# A nanobody against the strand surface of a UTRA domain

The binder covers a stretch of β-strands on a UTRA domain-containing protein from Actinomycetes. Aromatic side chains lie among arginines and threonines on this surface, which is bordered by loops and a glutamate-rich helix.

Target sequence: MACAARYYRPEHVEGTPITDPKPGTATPGGGFAVLTVQGLEPDHMTETIRARMPTPEEVDELELPSGEPVVVLHRTTFTVEDVPVEFARGVHAASRFAWTYSFQIPD

Starting nanobody (VHH) sequence: QVQLQESGGGLVQPGGSLRLSCAASGSISDIDVMGWYRQDPGKGRELVALIIITGVIYYAGSVKGRFTISRDNAKNTVYLEMSSLKPEDTAVYYCNAITFDVKGTEHDFWGQGTQVTVSS

Modelled complex:
Amino acid sequence: MACAARYYRPEHVEGTPITDPKPGTATPGGGFAVLTVQGLEPDHMTETIRARMPTPEEVDELELPSGEPVVVLHRTTFTVEDVPVEFARGVHAASRFAWTYSFQIPD
Amino acid sequence: QVQLQESGGGLVQPGGSLRLSCAASGSISDIDVMGWYRQDPGKGRELVALIIITGVIYYAGSVKGRFTISRDNAKNTVYLEMSSLKPEDTAVYYCNAITFDVKGTEHDFWGQGTQVTVSS
Repeated sequence: MACAARYYRPEHVEGTPITDPKPGTATPGGGFAVLTVQGLEPDHMTETIRARMPTPEEVDELELPSGEPVVVLHRTTFTVEDVPVEFARGVHAASRFAWTYSFQIPD
Repeated sequence: QVQLQESGGGLVQPGGSLRLSCAASGSISDIDVMGWYRQDPGKGRELVALIIITGVIYYAGSVKGRFTISRDNAKNTVYLEMSSLKPEDTAVYYCNAITFDVKGTEHDFWGQGTQVTVSS
């Protein structure tokens, strides 16, 4: 399995502790805490999920059996003004992960 | 390792148009985000526009409606079509690319910059 990397655009986090984050303040999920301190509050996100065959590097790193695909998740987080403040990518072995979503059907 | 080469800058009159190009080369895997920043003397770099591999596009408010970002995946090239140029658009424009390695670590790549000057 591969963990998603979080990316913080320098113009949104410059001069904050996020530029060299520590666990619990700016680590997984920590981007929200730093952005809230700076007044850039996350509001909504999109996720794009794609299946594909892995690269050779992904096969080695994830120890994938022959023929196993990966699922790539891209997440973009936005402020209420639609300013993108975080981009994340995860690469997952398809046999080892499932995603479950629960939501109300909008009118 | 990704190398970025910008082109298309120059001198134009107010109201004019320019098209910037940024070609990516080197060890090319998926480039997750490509975009354009600009820098005035004495200021930090300002995000102008970006395009995410998923198709999401963002424009800074100061350029929305005047600039268009696009990407040619076959050529690993990103474009910034600038119209209705104003003196305030004068800056060095930098191409930026972001990749993620297999461990999930992000890598930032920058071009050398191309000068855009809008002057009568």

Structures and the effects of changes are all computed, not measured. Numbering runs sequentially along each chain rather than by an antibody scheme. Each design is made from and compared with the reference, the best sequence so far, and its changes carry forward only if it becomes the new reference.

## CDR3 and the strands it crosses

The binder bearing D32N/L50A/I98L/F100W is predicted to engage the target less tightly than the starting sequence does. Originally, Asp32 hydrogen-bonds to target His74, Leu50 covers target Pro84 and Phe87, Ile98 meets target Tyr7, and Phe100 lies against target Ala5 and Arg89. The altered binder cannot be placed reliably, so the fate of these contacts is unknown.

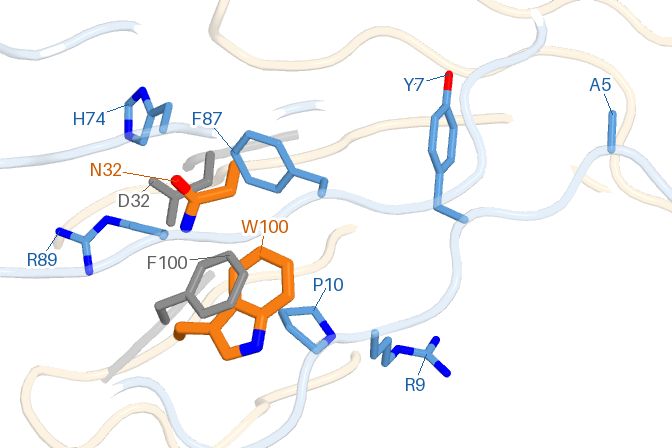
F100W and D32N near target Ala5, His74, Phe87 and Arg89, with old side chains gray, new ones orange and target residues blue. Here and below, any dashes link polar atoms that lie close in one sampled model; a bond that most other predictions lack is treated as absent in the text.

If F100Y/D101L is made, binding is likely to be poorer. These changes add a hydroxyl to a contacting ring and remove a negative charge, just where the binder's backbone hydrogen-bonds to target Arg89. Either might unsettle the loop, but there is no trustworthy pose to inspect.

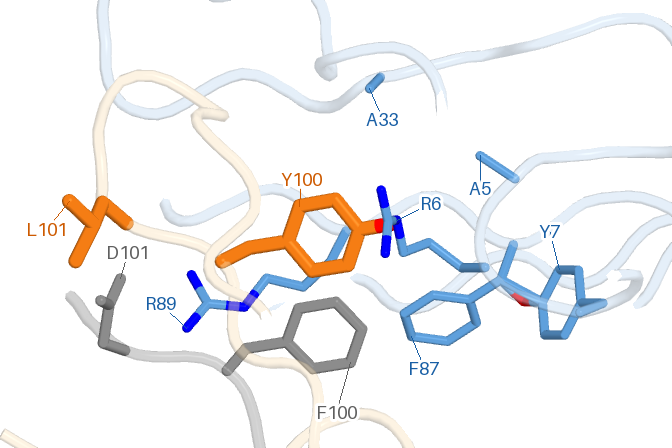
F100Y and D101L near target Ala5, Tyr7, Phe87 and Arg89.

V56T/V102I leaves predicted affinity about unchanged. Val56 rests on target Phe78, whereas the more polar threonine only grazes it. In a shifted pose, Ile102 keeps valine's contacts with target Glu58 and Glu61 and trades Glu57 for Cys3.

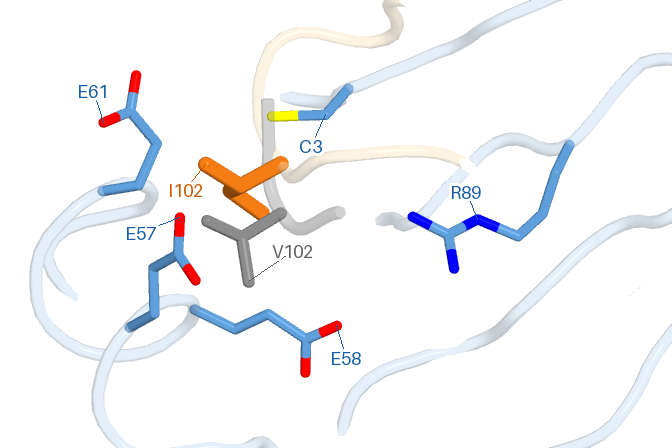
V102I among target Cys3, Glu57, Glu58 and Glu61.

## CDR1, CDR2 and the surface around target Phe87

The binder bearing V33I/Y58W is predicted to engage the target more tightly, and becomes the reference. Ile33 sits on target Phe87 as valine does. Tyr58 lies against target Val83 and Pro84; after a shift in pose, Trp58 keeps Pro84 and hydrogen-bonds to the backbone of target Asp82. An indole offers both a broad face and a hydrogen-bond donor, which plausibly suits this loop, though Ile33 may also contribute.

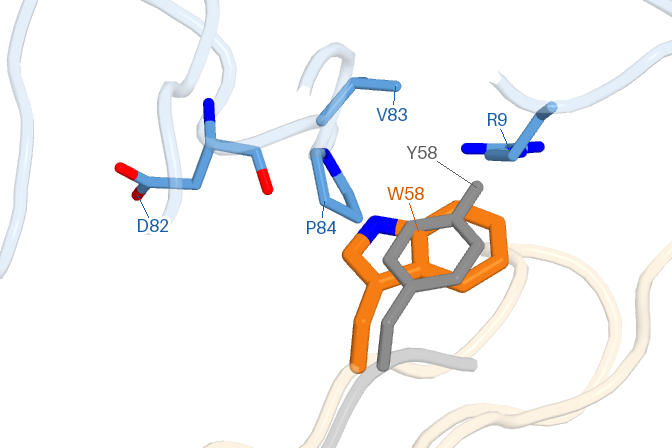
Y58W beside target Asp82, Val83 and Pro84.

With I52G/T54N/V56I/D108M, binding is likely to be weaker. As the pose shifts, Asn54 adds a hydrogen bond to target Thr76, Ile56 reaches beyond target Phe78 to Thr46 and Thr76, and Met108 lies more fully on target Tyr7. Gly52, however, gives up isoleucine's contacts with target Thr76 and Phe87, a loss that may outweigh the additions.

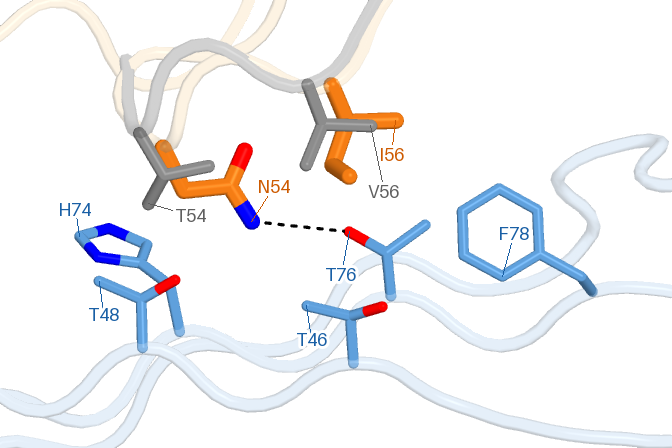
T54N and V56I with target Thr46, Thr48, His74, Thr76 and Phe78.

I33F/F100N lowers predicted affinity sharply. It puts a bulkier residue where Ile33 meets target Phe87, and a small amide where Phe100 spans target Ala5, Tyr7 and Arg89. Crowding and lost nonpolar surface are both possible causes, but no dependable pose emerges.

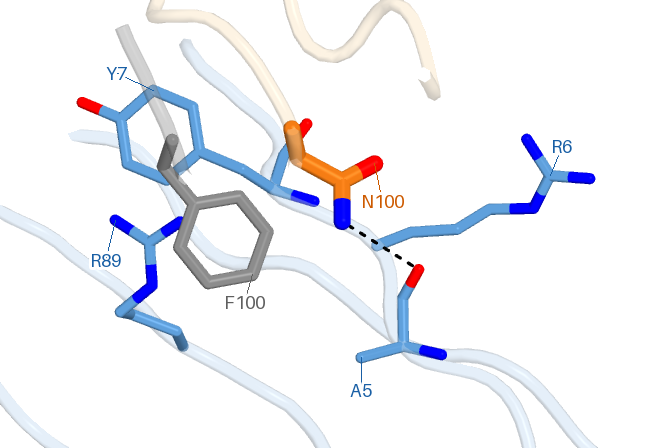
F100N near target Ala5, Arg6, Tyr7 and Arg89.

The design carrying L50Y/I53T is expected to hold the target less tightly than the reference does. Leu50 touches target Phe87, whereas Tyr50 touches target Pro84 instead; Thr53 stays on target His74. The backbone hydrogen bond from binder Asp101 to target Arg89 also disappears, so some of the cost may arise away from the changed sites.

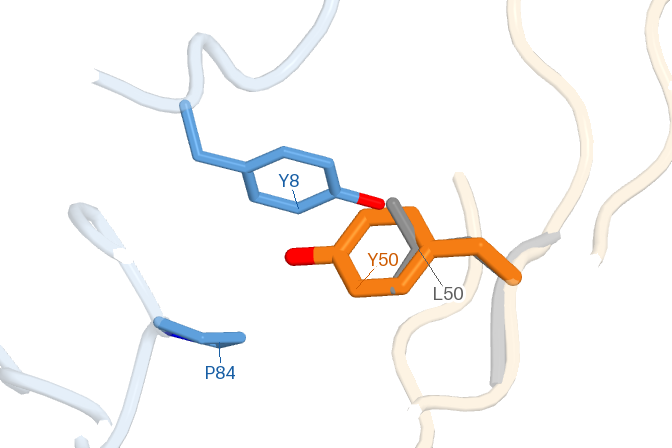
L50Y near target Tyr8 and Pro84, with the old binder laid onto the new pose.

## CDR3 along the target's N-terminal strand

If D32N/G104L is made, binding is likely to be poorer. Asn32 leans on target Phe87 in place of aspartate's hydrogen bond to target His74. Gly104 skims target Cys3, Ala4 and Ala5, while leucine presses on Cys3. The pose shifts and binder Asp101 again loses its backbone bond to target Arg89, suggesting that the new packing comes at the expense of polar contacts.

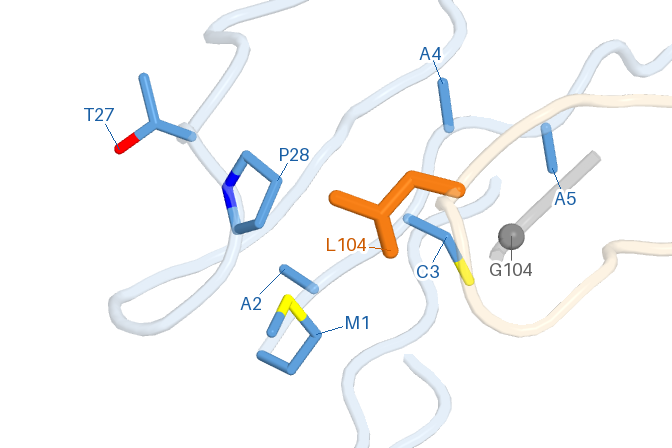
G104L near target Cys3, Ala4 and Ala5.

E106S raises predicted affinity, and this design becomes the reference. Serine keeps glutamate's contact with target Tyr7 and adds a hydrogen bond to the backbone of target Arg6. The short hydroxyl side chain seems to let the binder seat better. In the adjusted pose, Asp32 forms a salt bridge with target Arg89, Tyr37 hydrogen-bonds to target Glu11, and Phe100 reaches target Ala88.

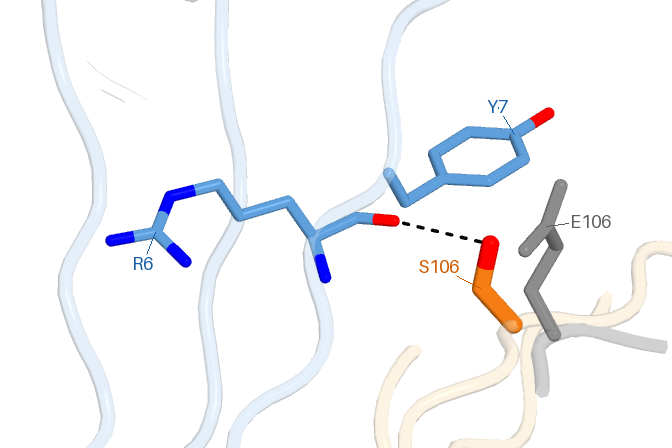
E106S beside target Arg6 and Tyr7.

## The arginine patch and the acidic helix

The binder bearing D30E is predicted to engage the target about as tightly as the reference does. Asp30 has no lasting contact, and the longer glutamate only brushes target Arg89. Binder Phe100 meanwhile slips off target Ala88.

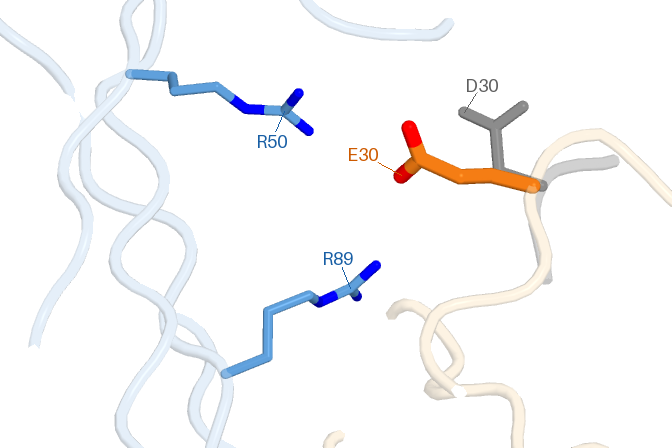
D30E near target Arg50 and Arg89.

With D30E/V102I, binding is likely to be comparable. Glu30 now forms salt bridges with target Arg50 and Arg89. Ile102 keeps valine's contacts with target Glu57, Glu58 and Glu61 and extends to Cys3, Leu62 and Val91. The contacts do not explain why this richer interface brings no gain.

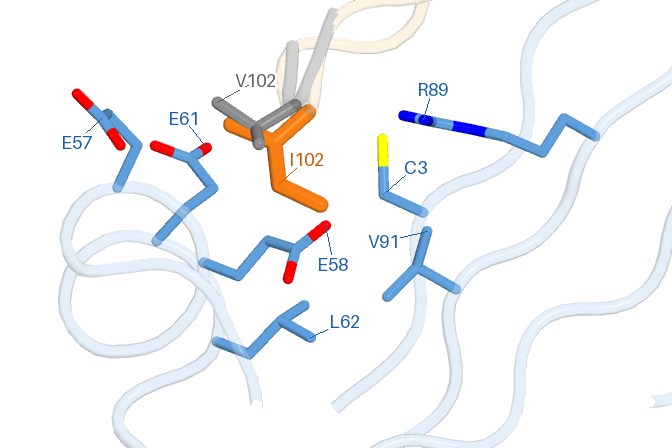
V102I among target Cys3, Glu57, Glu58, Glu61, Leu62 and Val91.

D30E/L50Y/V102I/T105G raises predicted affinity and gives the new reference. Glu30 pairs with target Arg52, Ile102 again makes its wider contacts, and Tyr50 covers target Pro84 as well as Phe87. Gly105, like threonine, scarcely meets target Ala5. Elsewhere, Val56 gains target Thr48 and Ile98 gains target Phe87, while Thr54 leaves target His74.

Because D30E/V102I is neutral by itself, the gain probably needs Tyr50, Gly105 or both. Tyrosine also appears in the less favored L50Y/I53T, so any benefit from its ring may depend on the surrounding sequence.

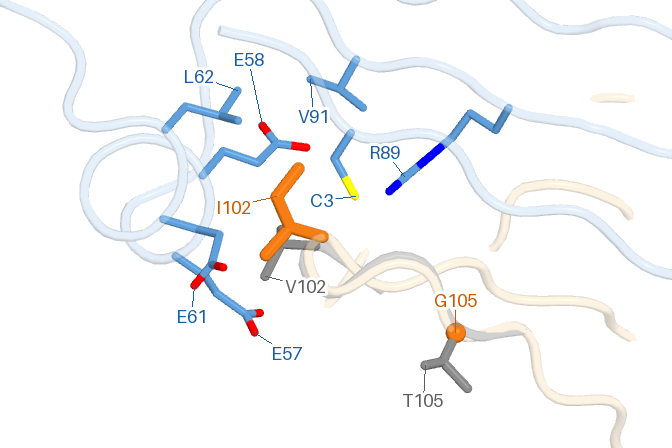
V102I and T105G with target Cys3, Glu58, Glu61, Leu62 and Val91.

## The target's Pro84 loop and N-terminal strand

The design carrying W58A/G104Q is expected to engage the target less tightly than the reference does. Ala58 still touches target Pro84 but loses tryptophan's contact with target Phe78 and its bond to the Asp82 backbone. Gln104 finds no stable partner on the strand that glycine skims. The pose shifts, and although Glu30 gains a salt bridge with target Arg89, Asp32 loses its bond to target His74.

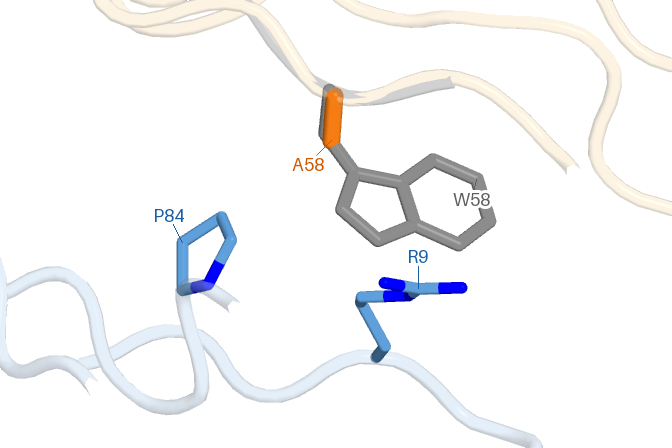
W58A near target Arg9 and Pro84, with the old binder laid onto the new pose.

If G104T is made, binding is likely to be poorer. Threonine makes no persistent contact, yet the binder moves, parting Asp32 from target His74 and Ile33 from target Phe87. This lone change suggests that the loop needs glycine's small size or backbone freedom here.

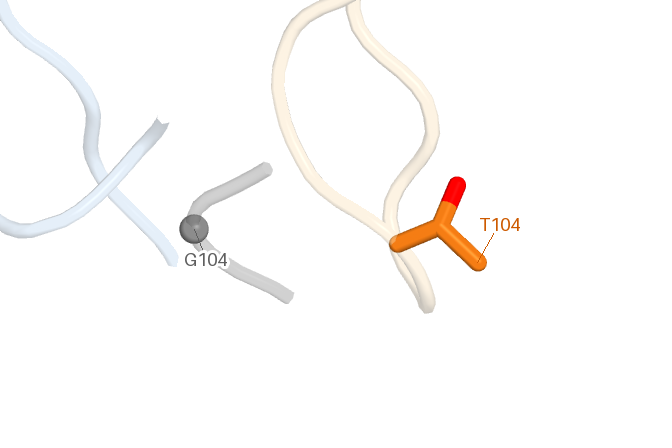
G104T with the old binder laid onto the new pose and no target residue close enough to draw.

F100W/S106G lowers predicted affinity greatly. Trp100 retains target Ala5, Phe87 and Arg89, but loses phenylalanine's contacts with target Arg6, Tyr7 and Ala88 and the backbone bond to Arg89. Gly106 gives up serine's hold on target Arg6 and Tyr7. Both changes appear to loosen the same strand, and a new salt bridge from Lys103 to target Glu61 does not compensate.

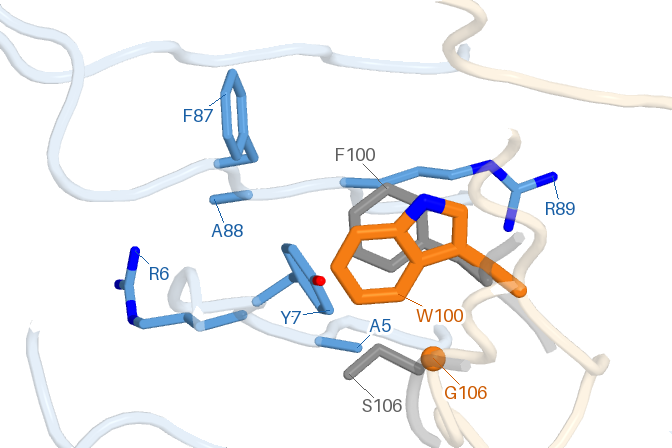
F100W and S106G with target Ala5, Arg6, Tyr7, Phe87, Ala88 and Arg89.

The binder bearing V56I/W58Y is predicted to hold the target less tightly. Ile56 touches target Thr46 instead of Thr48. Tyr58 lies against target Asp82 and Pro84 but lacks tryptophan's backbone hydrogen bond and its contact with target Phe78. This fits a preference for the indole, without isolating it.

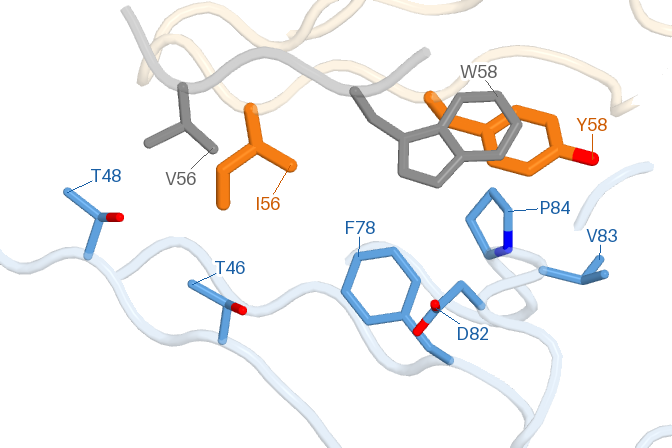
W58Y and V56I with target Thr46, Thr48, Phe78, Asp82 and Pro84.

With Y50F/I98V/G104L/G105S, binding is likely to be far poorer. Phe50 keeps target Pro84 but trades Phe87 for Arg9, and the shorter Val98 keeps target Tyr7 but also leaves Phe87. Leu104 presses on target Cys3 and Ala4, while Ser105 only grazes target Ala5. A stiffer CDR3 and rearranged packing around target Phe87 may together explain the shifted pose and the loss.

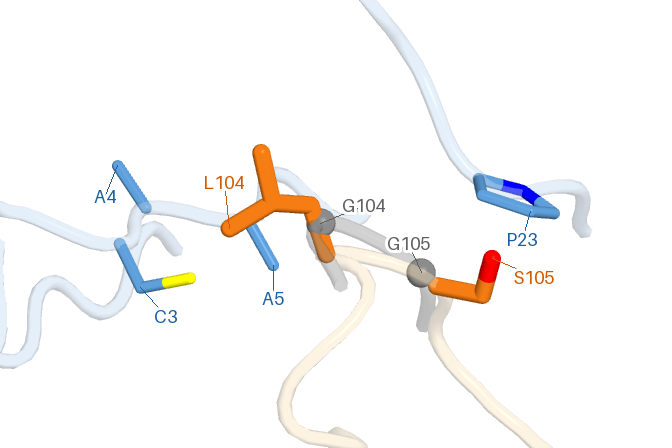
G104L and G105S near target Cys3, Ala4, Ala5 and Pro23.

## Around target His74 and Arg89

D32L/F100M/I102V/D108S lowers predicted affinity steeply, and the binder adopts a different pose. Leu32 cannot make aspartate's hydrogen bond to target His74 or its salt bridge with target Arg89. Met100 leaves the N-terminal strand for target Phe32 and Val34, Val102 loses target Cys3, Leu62 and Val91, and Ser108 lets go of target Tyr7. The loss cannot be assigned to any one change.

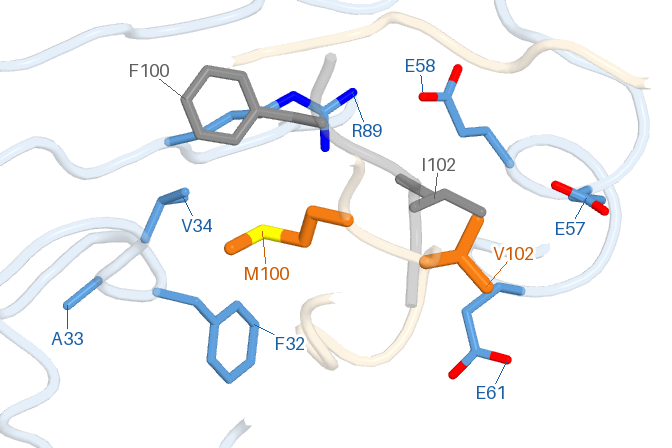
I102V and F100M with target Phe32, Val34, Glu57, Glu58, Glu61 and Arg89.

The binder bearing D32E is predicted to engage the target less tightly than the reference does. Glutamate preserves the bonds to target His74 and Arg89 and adds contact with target Phe87. CDR2 rearranges, however: Ile52 moves from target His74 to Phe87, Val56 loses target Thr48, and Trp58 loses target Phe78. Since the charge is the same, the extra length is the probable cause.

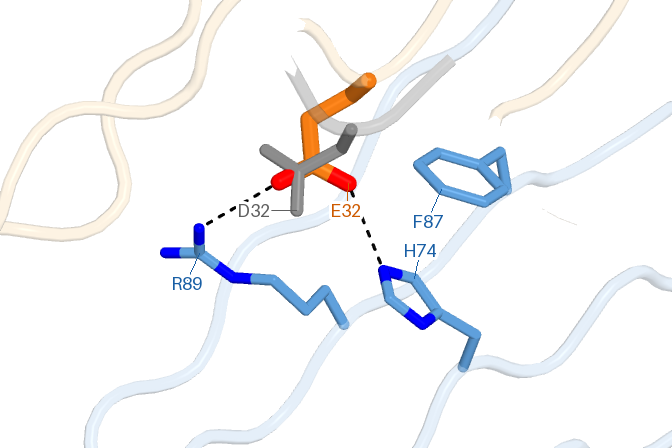
D32E with target His74, Phe87 and Arg89.

## The whole interface

The best design overall carries D30E/V33I/L50Y/Y58W/V102I/T105G/E106S. Its interface is modelled with confidence, and it is predicted to bind far better than the starting nanobody.

Final sequence: QVQLQESGGGLVQPGGSLRLSCAASGSISEIDIMGWYRQDPGKGRELVAYIIITGVIWYAGSVKGRFTISRDNAKNTVYLEMSSLKPEDTAVYYCNAITFDIKGGSHDFWGQGTQVTVSS

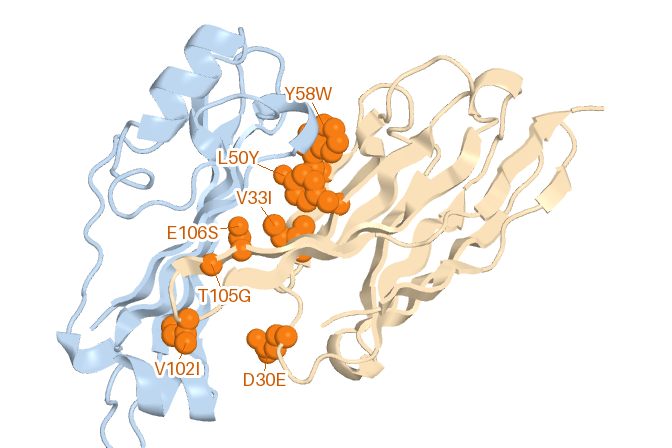
The final complex, with the target pale blue, the binder pale orange and side chains that differ from the start as orange spheres.

The predictions favor a nonpolar center, with binder Phe100 spanning the target strands that carry Tyr7 and Arg89, and binder Ile33, Tyr50 and Ile98 gathered on target Phe87. At the edges, they favor tryptophan at binder position 58 against the target's Pro84 loop, and accept valine or isoleucine at 102 beside the helix. These preferences come from combined changes, so each is tentative.

Around that center, they favor short polar side chains on the binder: serine at 106 for the target's Arg6 backbone, and aspartate at 32 for target His74 and Arg89. Single changes support both. Binder Asp108 also bonds to target Tyr7, and framework Tyr37 to target Arg9 and Glu11. Binder Glu30 can reach the arginine patch but brings no predicted gain alone.

The predictions argue against lengthening binder Asp32 or giving Gly104 a side chain. Less directly, they argue against replacing binder Phe100 or Trp58, or stripping Ile52 to glycine. Added contacts are no sure guide on this surface, because a change in one loop often moves the others.